Side-chain preferences of a minibinder for endoribonuclease YbeY

A helix-borne tryptophan is the most distinctive residue of the site examined on the target, endoribonuclease YbeY from the Patescibacteria group. The site also includes strands bearing hydrophobic side chains, several serines and a glutamate.

Target sequence: MKETLSVINKTKSRIPVLPILRIKNDILGPKYSLSIAYVNEKTSRELNKKWRHKDCPTNVLSFSLSKNSGELILAPSVIKKETKKFNKNFRDLLGFLVIHGMLHLKGMSHSSRMERAEQKNDKKYFGGHRRGHPHDESRRGRV

Starting 65-residue minibinder: MTDEELDELLLRFMRENILEILLAFGGQPSLESIFAEMREVASGSDDPAEARRRFAAFLAARRRQ

Backbone model:
Amino acid sequence: MKETLSVINKTKSRIPVLPILRIKNDILGPKYSLSIAYVNEKTSRELNKKWRHKDCPTNVLSFSLSKNSGELILAPSVIKKETKKFNKNFRDLLGFLVIHGMLHLKGMSHSSRMERAEQKNDKKYFGGHRRGHPHDESRRGRV
Amino acid sequence: MTDEELDELLLRFMRENILEILLAFGGQPSLESIFAEMREVASGSDDPAEARRRFAAFLAARRRQ
């Protein structure tokens, strides 16, 4: 059980506590071995260039290793810059992107089905995109 | 060792070194292609320690590029 999730932070960013194992078991199953690495913008850019042919940093990259194993690479500094765009605080955006990456590892493509799964899990674990957060969030800024 | 034991050993190695692998093997179409390449490096090995040394040597050679 402990060996099915590995989280490594290669940055100086403080990472909020997330229920990653519960989310992983729900989306990918308890036997799925997930590894998460938090990386700086330079590393994110290098990986995005090499594997996606885009010479820029990105918020999350997913790599399936096997049917029951995969990796998520997240860039906290990029995610922090995107909080206004997504109308979410850092913790909620990070959680949303973890969900998003897991759905890609599960084999989903960008579609209405994937969006519904994202919203369902986001609501379950982080309260969703809704206007219920009392401070700076805007209903029209969600995405 | 069995093919299944070799595959498990390689998966474990790749998970432990995934960031280094992703950085070293840019230009490959997928992690599956890297897995297949590394599996060939230790094909026929009966010793897990030797297989692991071969994986590490292969990764180190790619990092020198």

All structures and binding outcomes were computed, and none was confirmed by experiment. Each mutant was made from the best design so far, called the baseline, and compared with it. Mutated positions always belong to the binder.

(1) The first mutant combined I to R at position 18, in helix 1, with G to A at position 26, in the following loop. I18 had rested against target E71, while G26 grazed target K50 and W51. With these mutations applied, predicted binding was much reduced. R18 formed a salt bridge with target E71 and a hydrogen bond to S35, but binder L11, M14 and R15 lost their packing, which may have outweighed the new bonds.

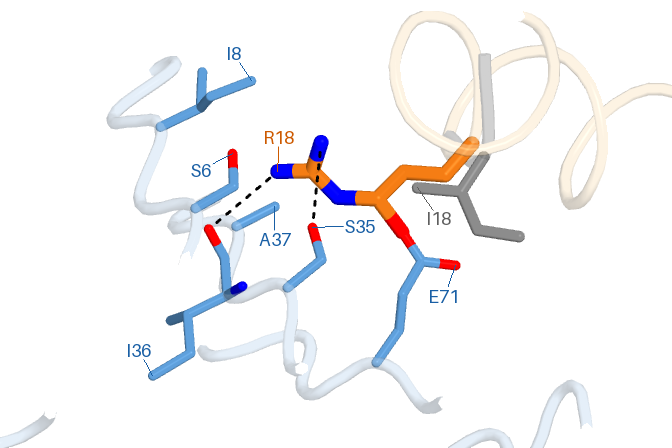
I to R at position 18 beside target I8, S35 and E71, with the old side chain gray, the new one orange and target residues blue. The close-ups each come from a single predicted structure, whose polar contacts are dashed; a bond that most other predictions lack is treated as absent in the text.

(2) Helix 1 received L to M at position 11, L to F at position 19 and F to V at position 25. L11 had contacted target L65, L19 lay against target K10 and V39, and F25 brushed target W51. After these mutations, the binder was predicted to bind far more loosely. F19 additionally reached target T43, which binder L23 lost, so the ring may have crowded its neighbour.

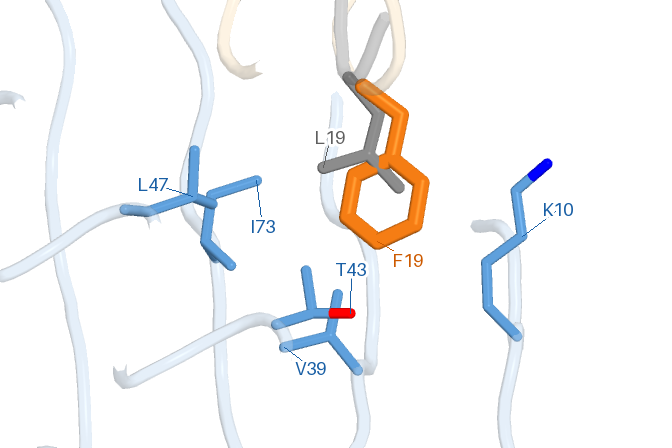
L to F at position 19, with target K10, V39 and T43.

(3) This mutant carried R to G at position 15, L to D at position 19 and F to V at position 25. The original residues had met target S33, K10 and V39, and marginally W51, respectively. Set against the baseline, it was a weaker predicted binder. D19 formed a salt bridge with target K10 and V25 settled against target W51, but G15 made only glancing contacts. Glycine and aspartate both favor helices poorly, which may have offset the gains.

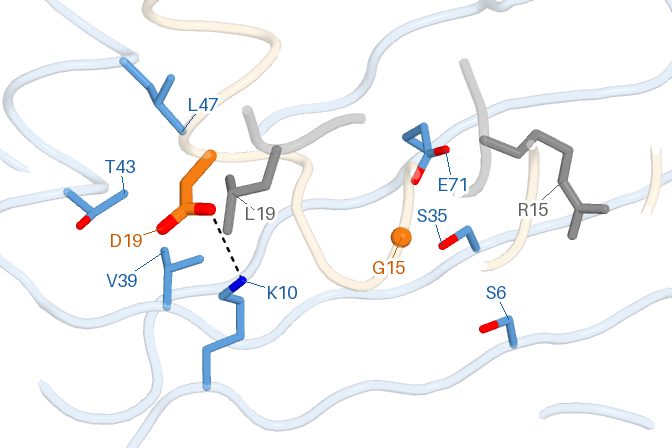
L to D at position 19 and R to G at position 15, with target K10, S35 and T43.

(4) L to F at position 11 and R to E at position 15 accompanied L to R at position 31, in helix 2. Both leucines had touched target L65, L31 also met target F63, and R15 lay on target S33. Predicted binding strength shrank. The binder shifted, F11 and E15 had no lasting contact, and R31 only skimmed target L65. A charged side chain probably suited this hydrophobic patch poorly, although its effect was not isolated.

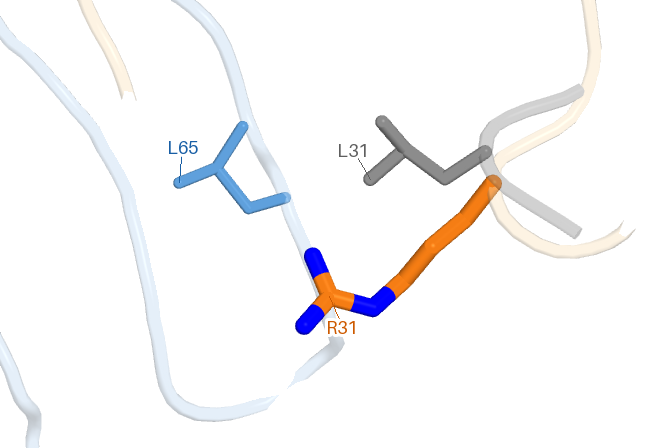
L to R at position 31 near target L65, with the old binder laid onto the new pose.

(5) The next mutations were R to I at position 15, I to Y at position 18 and L to A at position 19, replacing the residues that lay across target S33, E71, K10 and V39. Should these be made, recognition was expected to deteriorate sharply. No reliable placement of the binder emerged, so contacts could not explain the result.

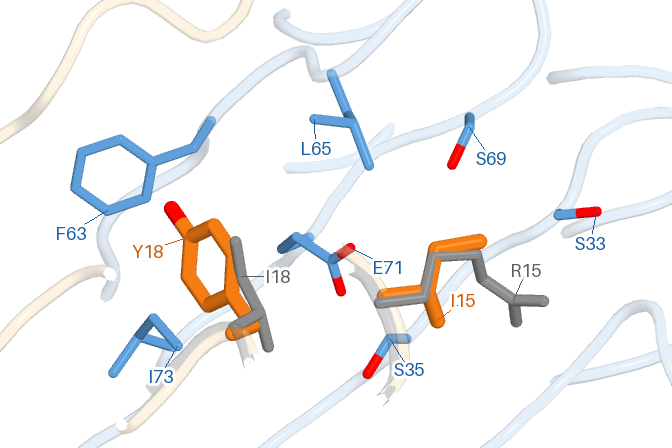
R to I at position 15 and I to Y at position 18, laid onto the earlier pose near target S33, S35 and E71.

(6) R to A at position 15 was combined with L to V at position 23 and L to F at position 31. On the target, R15 had touched S33, L23 had covered T43, E46 and L47 with a backbone hydrogen bond to K50, and L31 had met F63 and L65. With all three applied, modelled binding was greatly reduced. The binding mode was uncertain, and no single mutation could be blamed.

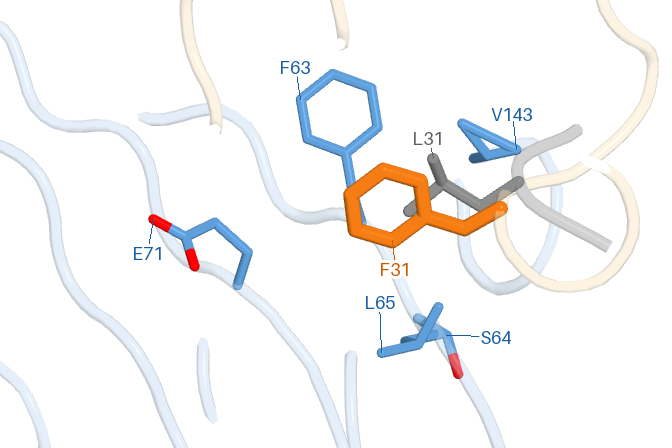
L to F at position 31, with target F63, S64 and L65.

(7) This mutant joined L to K at position 23, L to V at position 31 and F to M at position 35. The leucines had contacted the target helix around E46 and the target F63–L65 patch, respectively, whereas F35, in helix 2, had no stable partner. After these mutations, the binder was predicted to bind more tightly, and it became the baseline. K23 lay against target E46, V31 reached target W51 as well as F63 and L65, and M35 engaged target L65. Lysine plausibly complemented the glutamate while compact valine and flexible methionine fitted the hydrophobic patch, but their contributions were not separable.

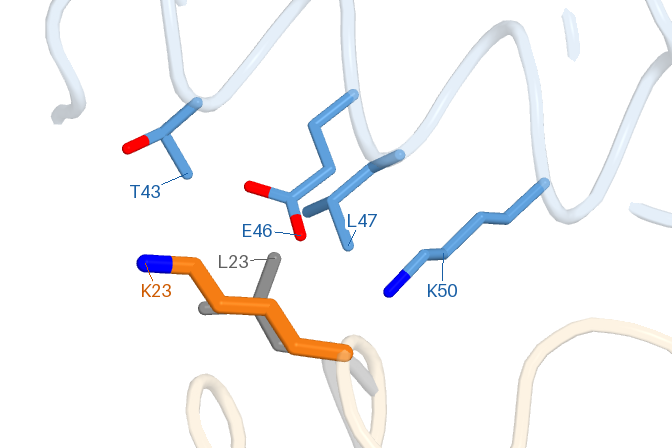
L to K at position 23, with target T43, E46, L47 and K50.

(8) I to R at position 18 was made alone, replacing the side chain resting on target E71. Computed binding strength shrank markedly. R18 formed a salt bridge with target E71, touched A37 and hydrogen-bonded to the backbone of I36. These apparently favorable contacts did not account for the loss.

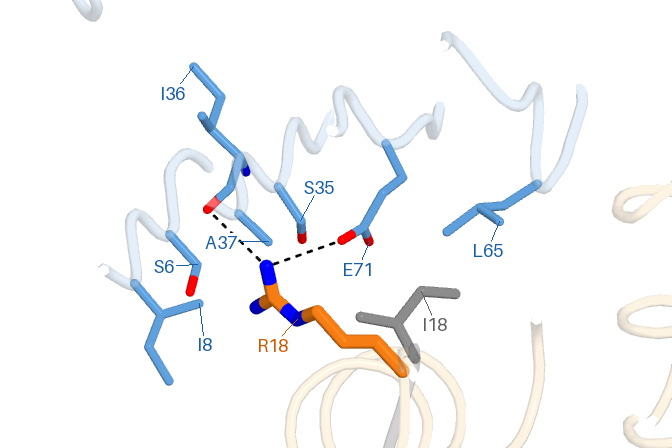
I to R at position 18, with target I36, A37 and E71.

(9) R to M at position 15 came with F to L at position 25 and G to N at position 26. R15 had hydrogen-bonded to target S33, while the other two had only brushed the target around W51. Against the baseline, this mutant was modelled as a far weaker binder. It adopted a different pose, with M15 on target W51 and neither L25 nor N26 engaged. Losing a polar anchor or a flexible loop glycine may have disfavored the earlier arrangement.

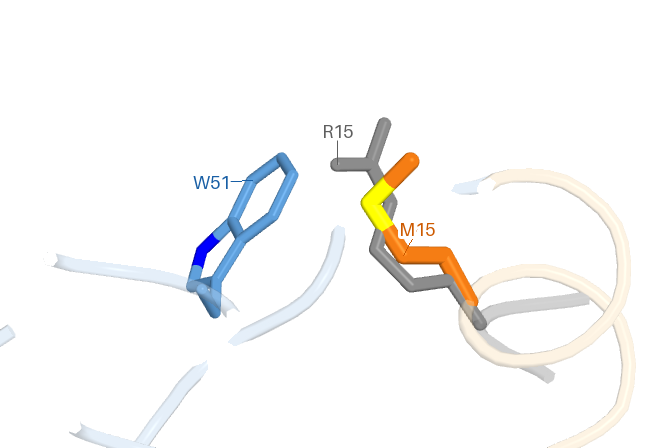
R to M at position 15 near target W51, with the old binder laid onto the new pose.

(10) L to A at position 22 shortened a helix 1 residue that sat among target L47, W51, F63 and I73 and made a backbone hydrogen bond to W51. Should this mutation be made, recognition was predicted to deteriorate severely. The binder could no longer be placed with confidence. As this was the only change, the leucine probably served as a hydrophobic anchor, filling a space that a methyl group could not.

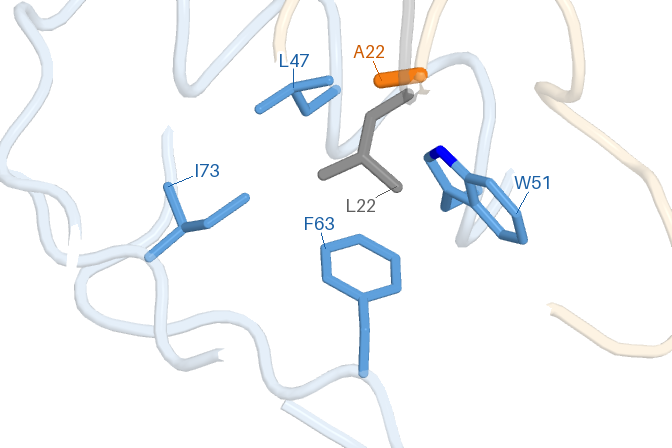
L to A at position 22, with target L47, W51, F63 and I73.

(11) The mutations were E to S at position 8, E to W at position 32 and M to F at position 35. On the target, E8 had grazed K2, E32 had hydrogen-bonded to S64 and lain along S64 to S66, and M35 had contacted L65. With these applied, binding was expected to be much reduced. W32 reached target K67 and bonded to the S66 backbone instead of S64, F35 scarcely met target L65, and S8 was unengaged. A poorer fit of helix 2 along this strand was a plausible cause.

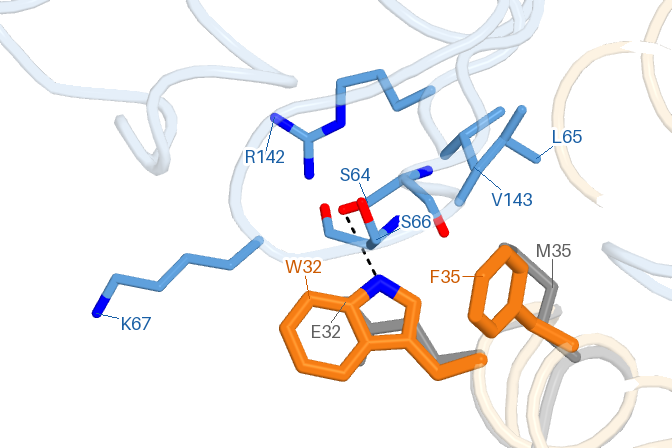
E to W at position 32 and M to F at position 35, with target S64 to K67.

(12) M to Y at position 14 replaced a helix 1 residue that only just reached target L65. After this mutation, the binder was expected to bind more tightly, and the tyrosine was carried forward. Y14 lay against target L65 and E71 and hydrogen-bonded to the latter. Tyrosine seemed well matched to this mixed surface, offering a ring to the leucine and a hydroxyl to the carboxylate. Binder K23 also gained a salt bridge with target E46.

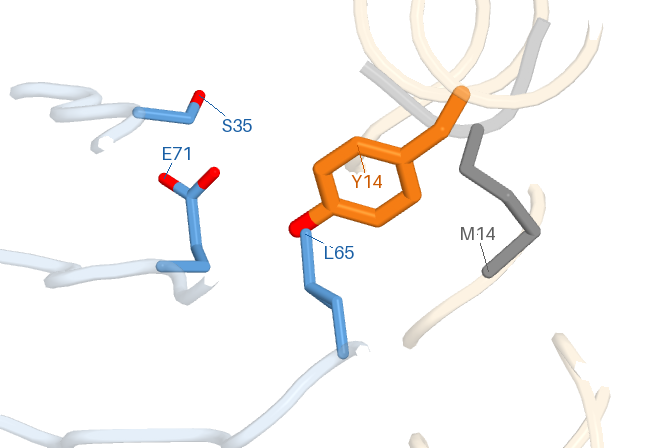
M to Y at position 14, with target S35, L65 and E71.

(13) Y to K at position 14 exchanged the ring spanning target L65 and E71 for a flexible, charged chain. Set against the baseline, the mutant was a much weaker predicted binder. K14 still touched target L65 and formed a salt bridge with E71, but no longer packed against that glutamate. Charge pairing apparently could not replace the broad contact of the ring.

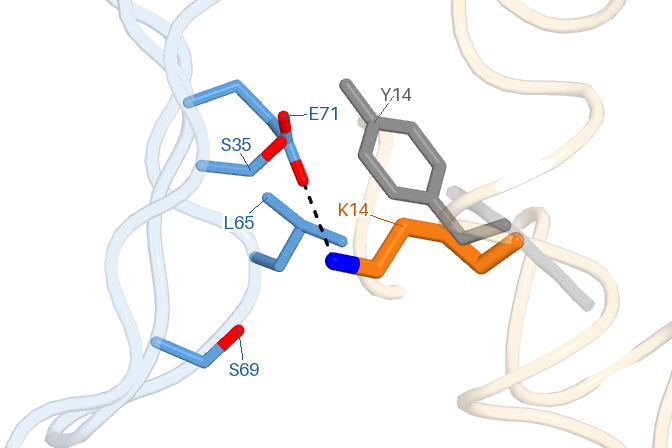
Y to K at position 14, with target L65, S69 and E71.

(14) I to R at position 18 was paired with R to Q at position 63, in helix 3. I18 had rested on target E71, and binder R63 had no persistent contact. Predicted binding strength grew, and both mutations entered the baseline. R18 touched target A37 and formed a salt bridge with E71, which lost its hydrogen bond to binder Y14. Binder R15 gained hydrogen bonds to target S35 and the L34 backbone. Mutants 1 and 8 had fared poorly with the same salt bridge, so the difference may have come from neighbouring binder Y14, from Q63 acting indirectly, or from both.

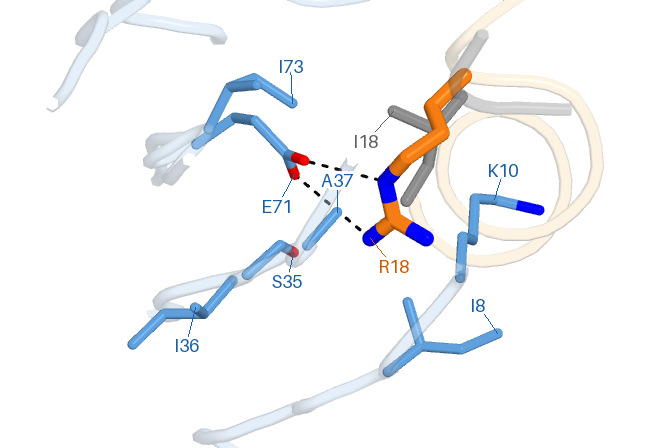
I to R at position 18, with target S35, A37 and E71.

(15) This mutant combined R to Q at position 15, V to T at position 31 and E to D at position 32. On the target, R15 had engaged S6, L34 and S35, V31 had met W51 and F63, and E32 had run along S64 to S66. Should these be made, recognition was expected to deteriorate. Q15 lost the bond to target L34, and D32 kept its backbone bond to target S64 but lost the other S64 bond and the S66 contact. T31 kept its packing and added a bond to the target S64 backbone. The shorter reach at positions 15 and 32 may have been responsible.

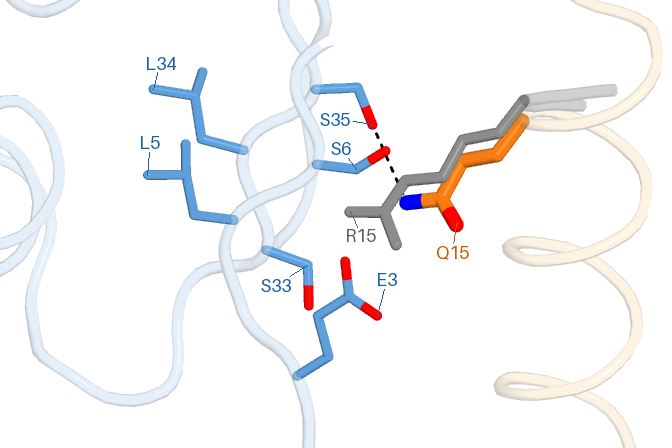
R to Q at position 15, with target S6, L34 and S35.

(16) Y to L at position 14, R to Y at position 15 and L to I at position 19 altered the helix face contacting target L65 and E71, S6, L34 and S35, and K10 and T43, respectively. With these applied, computed binding was reduced by a wide margin. No dependable pose was obtained, leaving the loss of the tyrosine ring and the arginine's hydrogen bonds as only a tentative explanation.

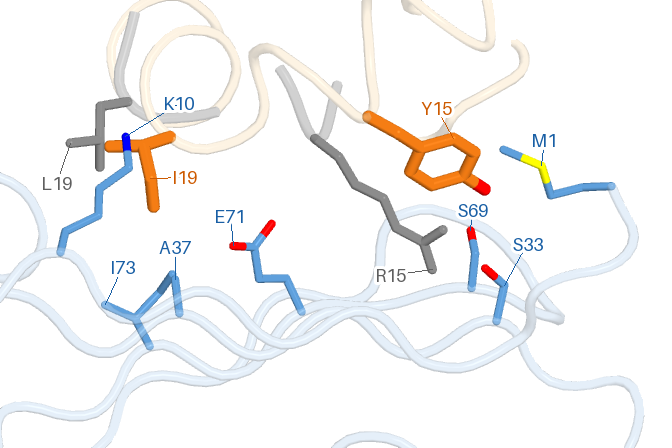
L to I at position 19 and R to Y at position 15, with target K10, S33 and E71.

(17) R to F at position 18 was made with V to S at position 31. R18 had touched target A37 and paired with E71, while V31 lay on target W51 and F63. After these mutations, the binder was predicted to bind far more loosely. F18 spread over target S35, A37, E71 and I73 without a salt bridge, and S31 hardly reached the aromatic residues. Covering a carboxylate with a nonpolar ring and vacating a hydrophobic patch could both have contributed.

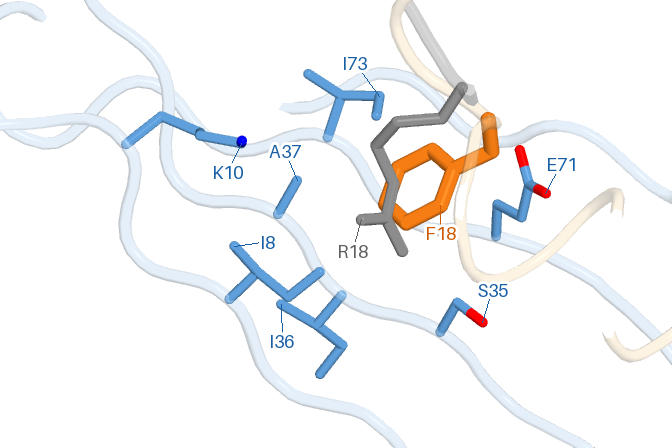
R to F at position 18, with target S35, A37, E71 and I73.

The best design was mutant 14, which had a confidently modelled interface and was predicted to bind far better than the starting sequence. It carried K23, V31 and M35 from mutant 7, Y14 from mutant 12, and its own R18 and Q63.

Final sequence: MTDEELDELLLRFYRENRLEILKAFGGQPSVESIMAEMREVASGSDDPAEARRRFAAFLAARQRQ

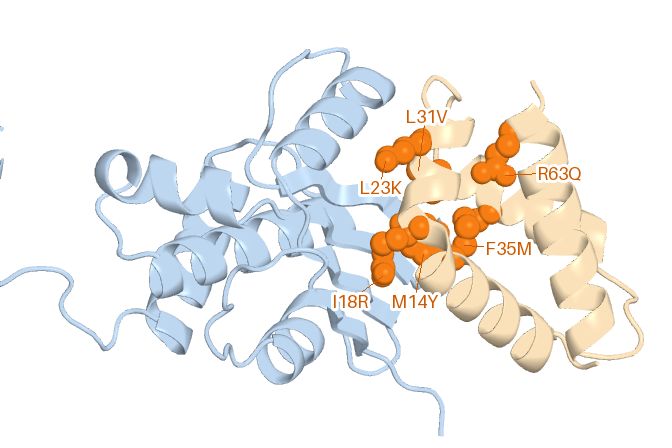
The final complex, with the target pale blue, the binder pale orange and side chains that differ from the start as orange spheres.

Overall, the predictions favored a hydrophobic centre: leucine at binder position 22 against target L47, F63 and I73, valine at 31 against target W51 and F63, and methionine at 35 on target L65. Beside these, tyrosine at 14 spanned target L65 and E71, and leucine at 19 lay on target K10 and T43. Around the rim they favored long polar side chains: arginine at 15 for target L34 and S35, lysine at 23 for target E46, and glutamate at 32 for target S64. Arginine at 18, facing target E71, was favored only alongside binder Y14 and Q63. Of these preferences, only those at 14 and 22 were supported by single mutations.

The predictions disfavored alanine at 22 and lysine at 14. Less certainly, they argued against shortening 15 or 32, placing polar residues at 31, or putting large rings at 19, 32 or 35. A new salt bridge alone was no assurance of tighter predicted binding.